# Designing a nanobody against YmcA

The target is the cell fate regulator YmcA from Alicyclobacillus.

Target sequence: MDRNELWAEAEELADLLLKCPEIEAYLEAEASLREDAAAQAKMARLRELQEEIGTFQARQVPEAYYAHLIQEAESLLDELEKIPIVQAFLEAQQAVNDLLQEVTDRLAAAVRQRMHPHPPVQGTHTDHPPPSI

Starting nanobody, numbered sequentially rather than by an antibody scheme: EVQLVESGGGLVQAGGFLRLSCELRGSISSPYRVAWFRQAPGKEREFVAGMTLSTSYAEFVKGRFTISRDNAKSTVYLQMSSLKPEDTAIYFCARKLTLTISTDPSEYLYWGRGTQVTVSS

Co-folded model of the target and the binder:
């Protein structure tokens, strides 16, 4: 089989995925978040703090020396988590990740079944264990 | 200044259940940005479950463990059911300074001392 044919089919799948409601919701939430100047300023400051804290940790500086940076980062995170457009973005991002994981799982299961056809199913076929008894 | 204190571990028979607690002390932050890790003797720490505004679970525990929180108590819980001997480990809670959860233990700033879970045959 020509691998170029395989990649072309994968690109067609990606085009279909882009039409899913999960992807549309993510793009809308991302655009709304990008245009919220207050949220963007908080996220930019948080990124700076994370870099500084990471540097201090890597150099094994005593935490008391940069505790004020940690407190500021904690405060920004608490504020960001309460902003509705940030909540919507994180939920939409999770929904996209879940969709892509499901596609991956379904592809893997379909390939495995075609390699190893199983006998007629007598019970539930699921990707997680049944609830314990 | 932030402390994570685990509790609720113990000895239980296979098929049993436990609820682990992770109390955040010395902080006024919500009980988000917390994950549970576990470490069996001779093994590396591995991600179990994490909580931000959403939840994430390792593949090996999906359907058996549930992560939840109580904001008033600043506490995150790990409800464990259908326990197996393979679940025997020290369980740690950890907190990071990001909006998302990571399975990489090196990304976590704060760690509790851990609570022992032992599942007998």
């Amino acid at each position: 089989m020509d691998r170029n044919e395989l990649w072309a089919e994968a690109e067609e799948l990606a085009d279909l995925l882009l039409k899913c409601p999960e992807i549309e919701a993510y793009l809308e939430a991302e655009a709304s978040l990008r245009e919220d100047a207050a949220a963007q300023a908080k996220m930019a400051r948080l990124r700076e703090l994370q870099e500084e804290i990471g540097t201090f940790q890597a150099r094994q500086v005593p935490e008391a020396y940069y505790a004020h940076l940690i407190q500021e980062a904690e405060s920004l995170l608490d504020e960001l988590e309460k902003i509705p457009i940030v909540q919507a973005f994180l939920e939409a991002q999770q929904a996209v990740n879940d969709l892509l994981q499901e596609v991956t799982d379904r592809l893997a299961a379909a390939v495995r079944q075609r390699m190893h056809p199983h006998p007629p199913v007598q019970g539930t076929h699921t990707d997680h264990p049944p609830p314990s008894i | 200044e932030v402390q994570l204190v685990e509790s609720g571990g113990g000895l239980v028979q296979a098929g049993g259940f436990l609820r682990l607690s992770c109390e955040l002390r010395g902080s006024i932050s919500s009980p988000y940005r917390v994950a549970w890790f576990r470490q069996a003797p001779g093994k590396e720490r591995e991600f179990v479950a994490g909580m931000t505004l959403s939840t994430s679970y390792a593949e090996f525990v999906k359907g058996r463990f549930t992560i939840s929180r109580d904001n008033a108590k600043s506490t995150v819980y790990l409800q464990m059911s259908s326990l197996k001997p393979e679940d025997t480990a020290i369980y740690f809670c950890a907190r990071k300074l990001t909006l998302t959860i990571s399975t990489d233990p090196s990304e976590y700033l704060y760690w509790g001392r851990g609570t022992q879970v032992t599942v007998s045959s």

The structures and outcomes described here are unverified predictions from a structural model.

## The CDR1 and CDR3 loops

Problem: Design 1 makes the binder edits S29G, S30P, L53P and L97S. S29 hydrogen-bonds to target D78, S30 grazes D78 and E81, and L53 rests on Q87 and L90. L97 lies against target E74 and L77, its backbone hydrogen-bonded to Q50. What do these edits do to predicted binding?

Solution: They greatly impair it, so the starting nanobody remains the working design, the best so far. No reliable pose emerges. Losing both leucines probably removes hydrophobic contact, and the prolines may distort the loops.

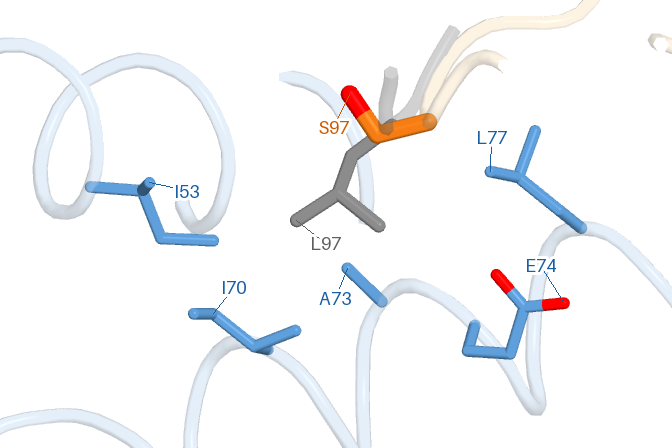
L97S is shown near target I70, E74 and L77, with the old side chain gray, the new one orange and target residues blue. Each close-up shows one of several predicted models, with close polar atoms joined by dashes; the text counts only contacts that most of the models share.

Problem: Design 2 combines R33M, R95Y, L97S and Y110E. R33 forms salt bridges with target E74, D78 and E81, R95 pairs with E74, and L97 covers E74 and L77. Y110 hydrogen-bonds to target E63 and touches I70. Would dropping this design mean missing a better predicted binder?

Solution: No, predicted binding declines sharply, and the model cannot place the binder with confidence. Removing both arginines and adding a glutamate probably spoils the charge match with this acidic surface.

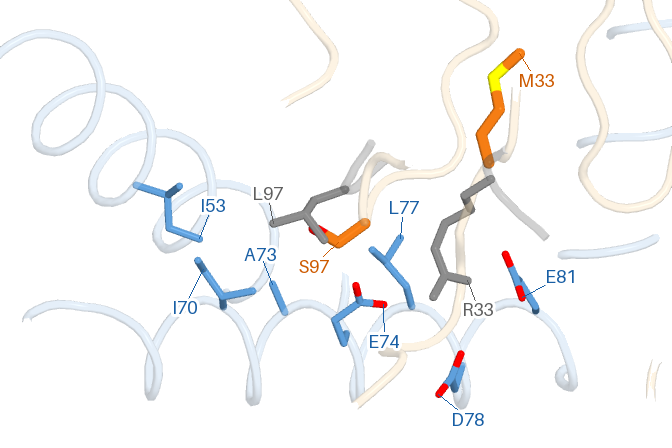
L97S and R33M are laid onto the earlier pose near target E74, L77, D78 and E81.

Problem: Design 3 pairs R33M with L97R, changing the arginine that meets the target's acidic cluster and the leucine on target E74 and L77. Is it a stronger or weaker predicted binder than the working design?

Solution: A much weaker one, with no dependable pose. Net charge is preserved, which suggests that placement matters: an arginine at 97 may neither replace R33 nor suit a partly hydrophobic site.

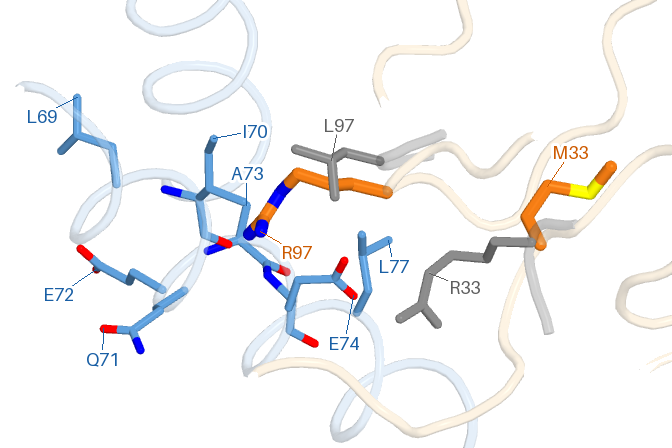
L97R and R33M are laid onto the earlier pose near target I70, E74 and L77.

Problem: Design 4 brings S29A, Y32G, L97N and Y110M. The old residues touch target D78 (S29), E81 (Y32), Q50, E74 and L77 (L97), and E63 and I70 (Y110). Good idea or bad idea for predicted binding?

Solution: Bad idea; modelled binding drops steeply and the pose shifts. A29 and G32 hardly reach the target, and M110 settles on target E74. N97 keeps the backbone bond to target Q50 but loses the leucine's packing. Binder R95 gains a salt bridge to target D78, apparently too little to offset these losses and others at binder S54 and L109.

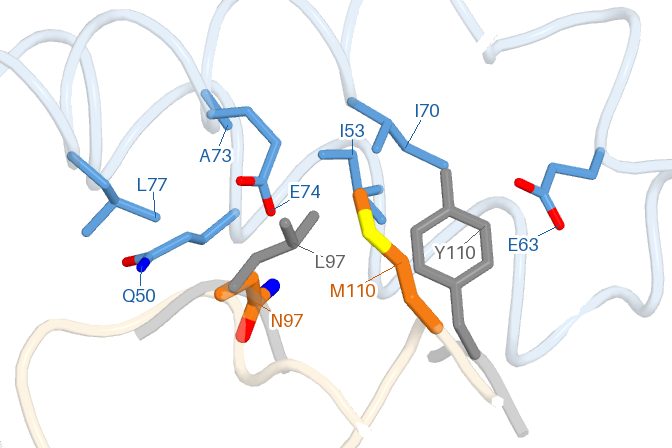
L97N and Y110M are shown near target Q50, E63, I70 and E74.

Problem: Design 5 carries S30I, Y32D, T98G and Y110S. S30 skims target D78 and E81, and T98 skims Q50 and L77. Y32 leans on target E81, and Y110 meets E63 and I70. Is predicted binding better afterward, or not?

Solution: It is far worse, and the pose is uncertain. An aspartate at 32 would likely repel target E81, while serine at 110 gives up a broad aromatic surface.

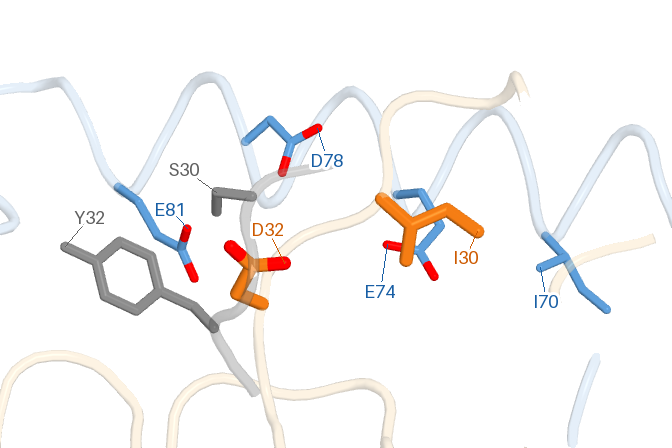
S30I and Y32D are laid onto the earlier pose near target D78 and E81.

## The flanks of the interface

Problem: Design 6 makes S30K and L109W. S30 lies at the fringe of target D78 and E81, while L109 in CDR3 sits against Q57 and I70. Explain the effect on predicted binding.

Solution: Predicted binding is impaired. K30 only brushes target D78, and W109 lies on Q50, I53 and Q57, away from I70. Binder Y32 gains a hydrogen bond to target E81, but CDR2 loses its packing on Q87 and its bond to Q94. The bulky tryptophan may nudge the binder out of register.

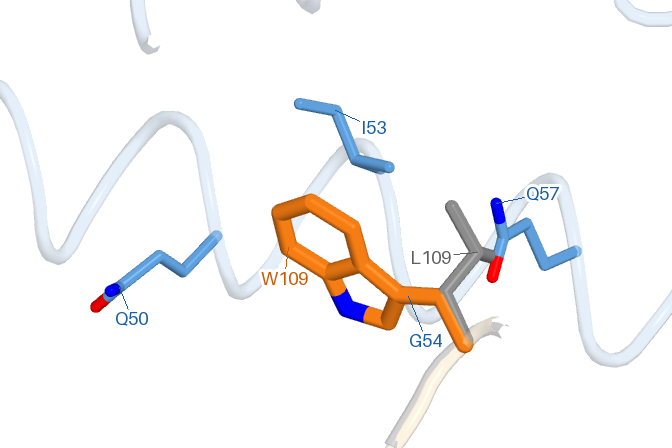
L109W is shown near target Q50, I53 and Q57, with the old binder laid onto the new pose.

Problem: Design 7 has S29D and L53F, replacing the serine bonded to target D78 and the CDR2 leucine on Q87 and L90. If I leave it out, do I miss a better predicted binder?

Solution: No, computed binding declines. D29 makes no lasting contact, plausibly repelled by target D78, and F53 trades L90 for E91. Binder I28 and L97 gain packing, but S54 loses its bond to target Q94 and L109 leaves I70. The ring may be too large for this site.

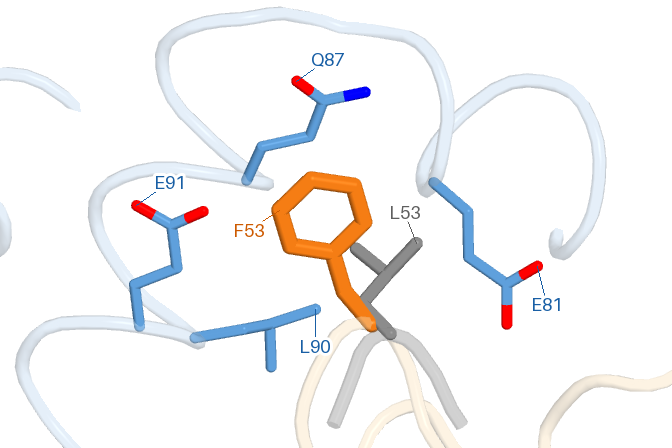
L53F is shown near target Q87, L90 and E91.

## The center of the interface and CDR2

Problem: Design 8 introduces R33K, S54N, L99A and L109R. R33 engages the target's acidic cluster, and S54 hydrogen-bonds to Q94. L99 nestles among target L77, L80 and L90, and L109 touches Q57 and I70. Which describes the predicted result, a stronger binder or a weaker one?

Solution: A far weaker one, without a credible pose. Alanine probably leaves a gap among the target's leucines, and lysine cannot spread hydrogen bonds across several carboxylates as arginine can.

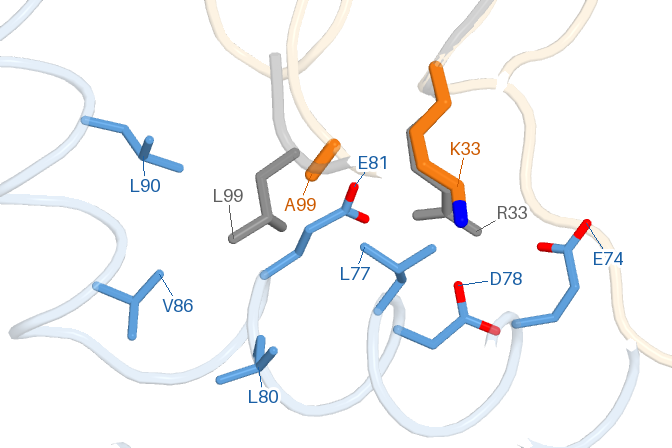
R33K and L99A are laid onto the earlier pose near target E74, L77, L80 and L90.

Problem: Design 9 joins S29A and R95V. S29 bonds to target D78, and R95 forms a salt bridge with E74. Is that a good or bad idea for modelled affinity?

Solution: A bad one; predicted affinity falls a long way, and no pose is trustworthy. The lost salt bridge is the likelier cause, although neither edit is tested alone.

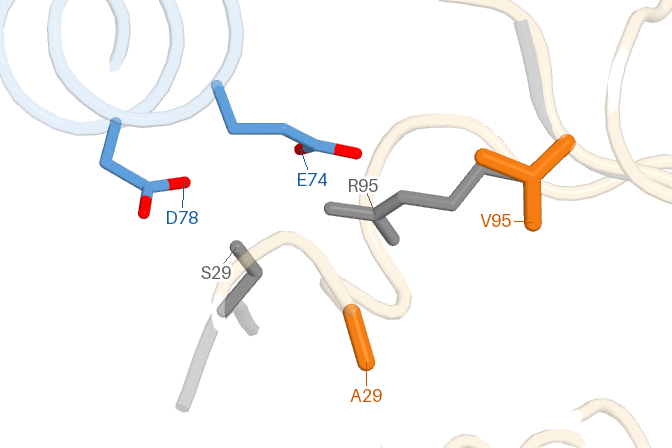
S29A and R95V are laid onto the earlier pose near target E74 and D78.

Problem: Design 10 makes S54V and S56R in CDR2. S54 hydrogen-bonds to and rests against target Q94, while S56 has no regular partner. Does predicted binding get better, or not?

Solution: Better, yes, and both edits enter the working design. V54 packs against target L90 and E91, while R56 only grazes Q94. Extra nonpolar contact may outweigh the lost hydrogen bond, though the arginine's charge could also help on an acidic target.

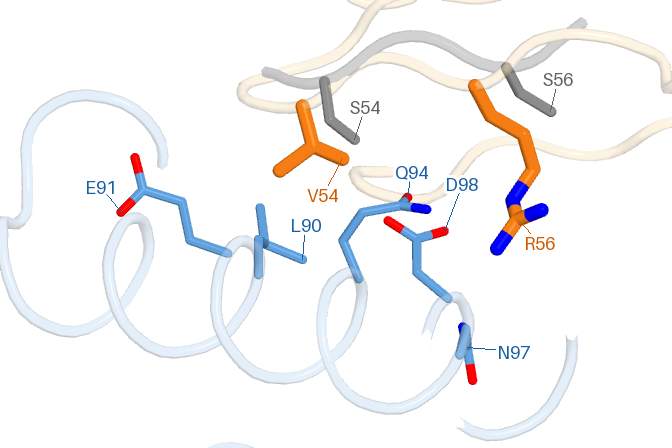
S54V and S56R are shown near target L90, E91 and Q94.

Problem: Design 11 applies Y32D, R33H, L53Y and L99M. Y32 touches target E81, and R33 pairs with E74, D78 and E81. L53 now contacts target E81, Q87 and L90, and L99 contacts L77, L80, E81 and L90. What happens to predicted binding?

Solution: It is severely impaired, and the model finds no convincing pose. An aspartate beside a mostly neutral histidine probably leaves CDR1 mismatched with the target's acids.

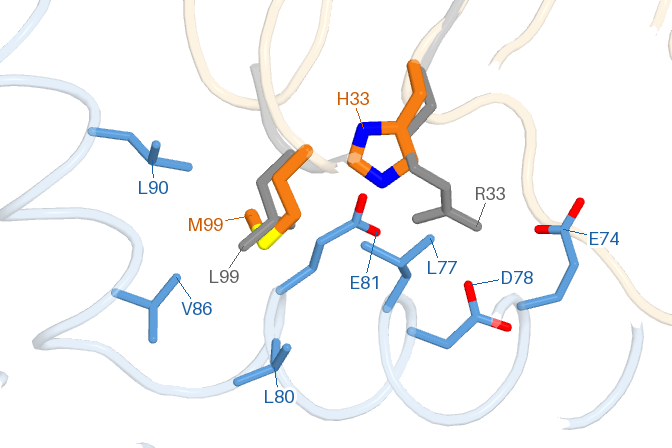
L99M and R33H are laid onto the earlier pose near target L77, D78, E81 and L90.

Problem: Design 12 tries R33K, V54N, E59V and R95S. R33 and R95 form salt bridges with the target's acidic cluster, V54 touches L90 and E91, and E59 sits near the like-charged D105. Would skipping this design cost me a better predicted binder?

Solution: No, it is predicted to bind far worse, in a shifted pose. K33 scarcely reaches target E81, and S95 has no stable contact. N54 bonds to the backbone of target L90, and V59 packs on Q101 and D105. Relieving that repulsion apparently cannot make up for the lost salt bridges.

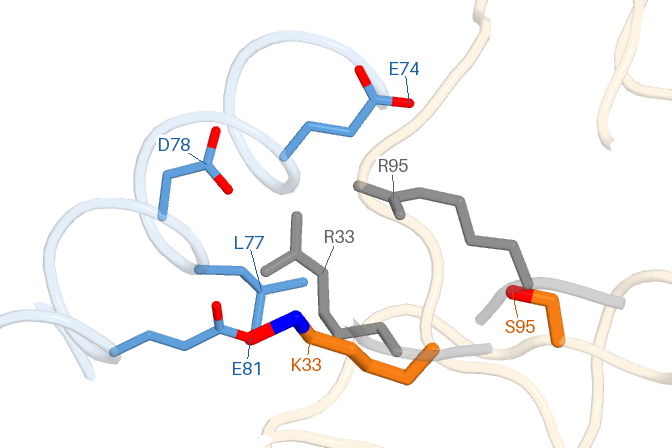
R33K and R95S are shown near target E74, D78 and E81.

Problem: Design 13 comprises Y32R, L53V, T55E and T98S. Y32 leans on target E81, and L53 on E81, Q87 and L90. T55 just reaches target Q94, as T98 does Q50 and L77. Is the predicted binder stronger or weaker than the working design?

Solution: Stronger, and all four edits carry forward. R32 adds a salt bridge to target E81, against which binder R33 now also packs. V53 keeps the leucine's partners, while E55 and S98 stay marginal. The new charge pair is the likeliest explanation, but it is not isolated.

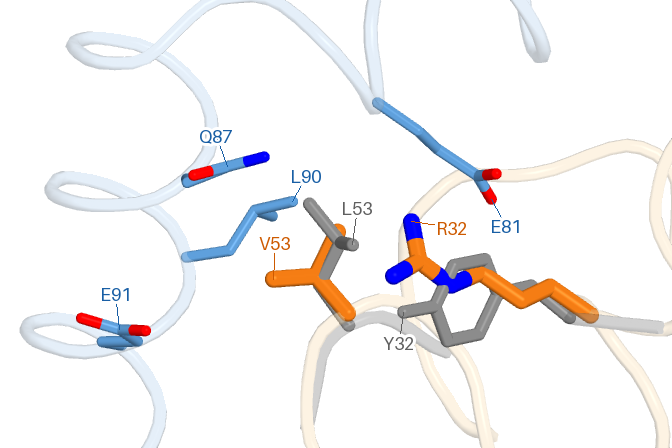
L53V and Y32R are shown near target E81, Q87 and L90.

## The rim of the interface

Problem: Design 14 makes S30N and Y110F. S30 brushes target D78 and E81, while Y110 hydrogen-bonds to and lies against E63. Good idea or bad idea for predicted binding?

Solution: Neither, really. Modelled binding holds about steady, and the working design stays. N30 gains a hydrogen bond to target E81, while F110 gives up E63 and packs on I70. The changes may cancel, or each may matter little.

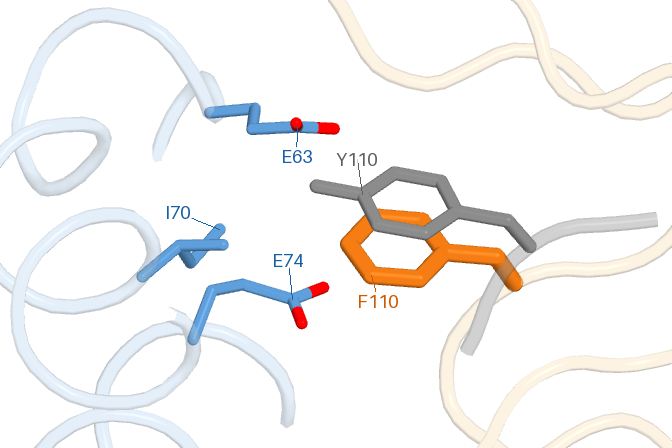
Y110F is shown near target E63 and I70.

Problem: Design 15 has S29Y and V54I. By now S29 only skims target D78, and V54 rests on E91 and Q94. Is predicted binding better, or not?

Solution: Not better; it is about the same, and the edits are not kept. Y29 spreads over target E74, S75 and D78, and I54 adds L90. The backbones of binder S30 and E55 gain bonds to target D78 and Q94. These contacts do not explain the lack of improvement.

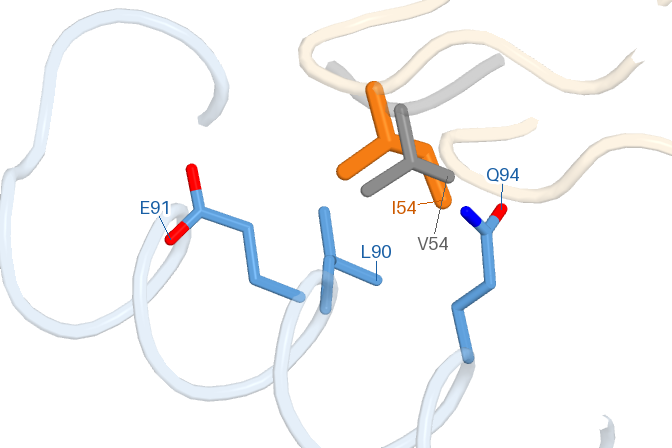
V54I is shown near target L90, E91 and Q94.

## What this target wants from a binder

Design 13 is the best overall, carrying Y32R, L53V, S54V, T55E, S56R and T98S. It is predicted to bind far better than the start, with a confidently modelled interface.

Its sequence: EVQLVESGGGLVQAGGFLRLSCELRGSISSPRRVAWFRQAPGKEREFVAGMTVVERYAEFVKGRFTISRDNAKSTVYLQMSSLKPEDTAIYFCARKLSLTISTDPSEYLYWGRGTQVTVSS

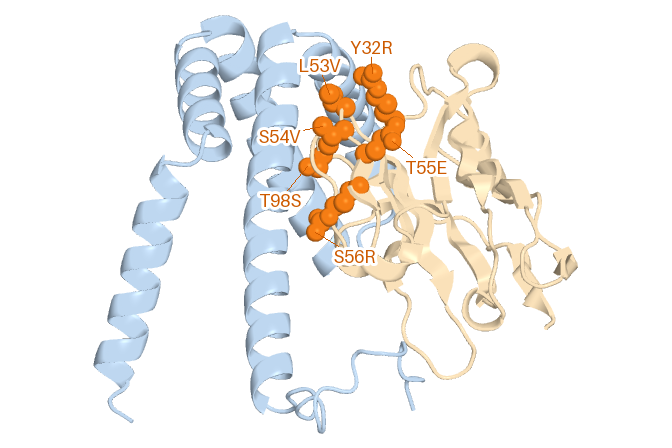
The whole final complex is shown with the target pale blue, the binder pale orange and side chains that differ from the start as orange spheres.

The predictions favor arginines at binder positions 32, 33 and 95, facing the target's acidic E74, D78 and E81. They favor leucines at 97, 99 and 109, covering target I70, L77, L80 and L90, and an aromatic residue at 110. In CDR2, they favor compact nonpolar side chains: valine at 53, and valine or isoleucine at 54. Binder positions 29 and 30 seem more tolerant.

Because every design combines edits, these preferences are inferences. The predictions argue against aspartate at binder 29 or 32, bulky rings at 53 or 109, replacing the leucines at 97 and 99, and giving up R33 or R95, even for lysine at 33.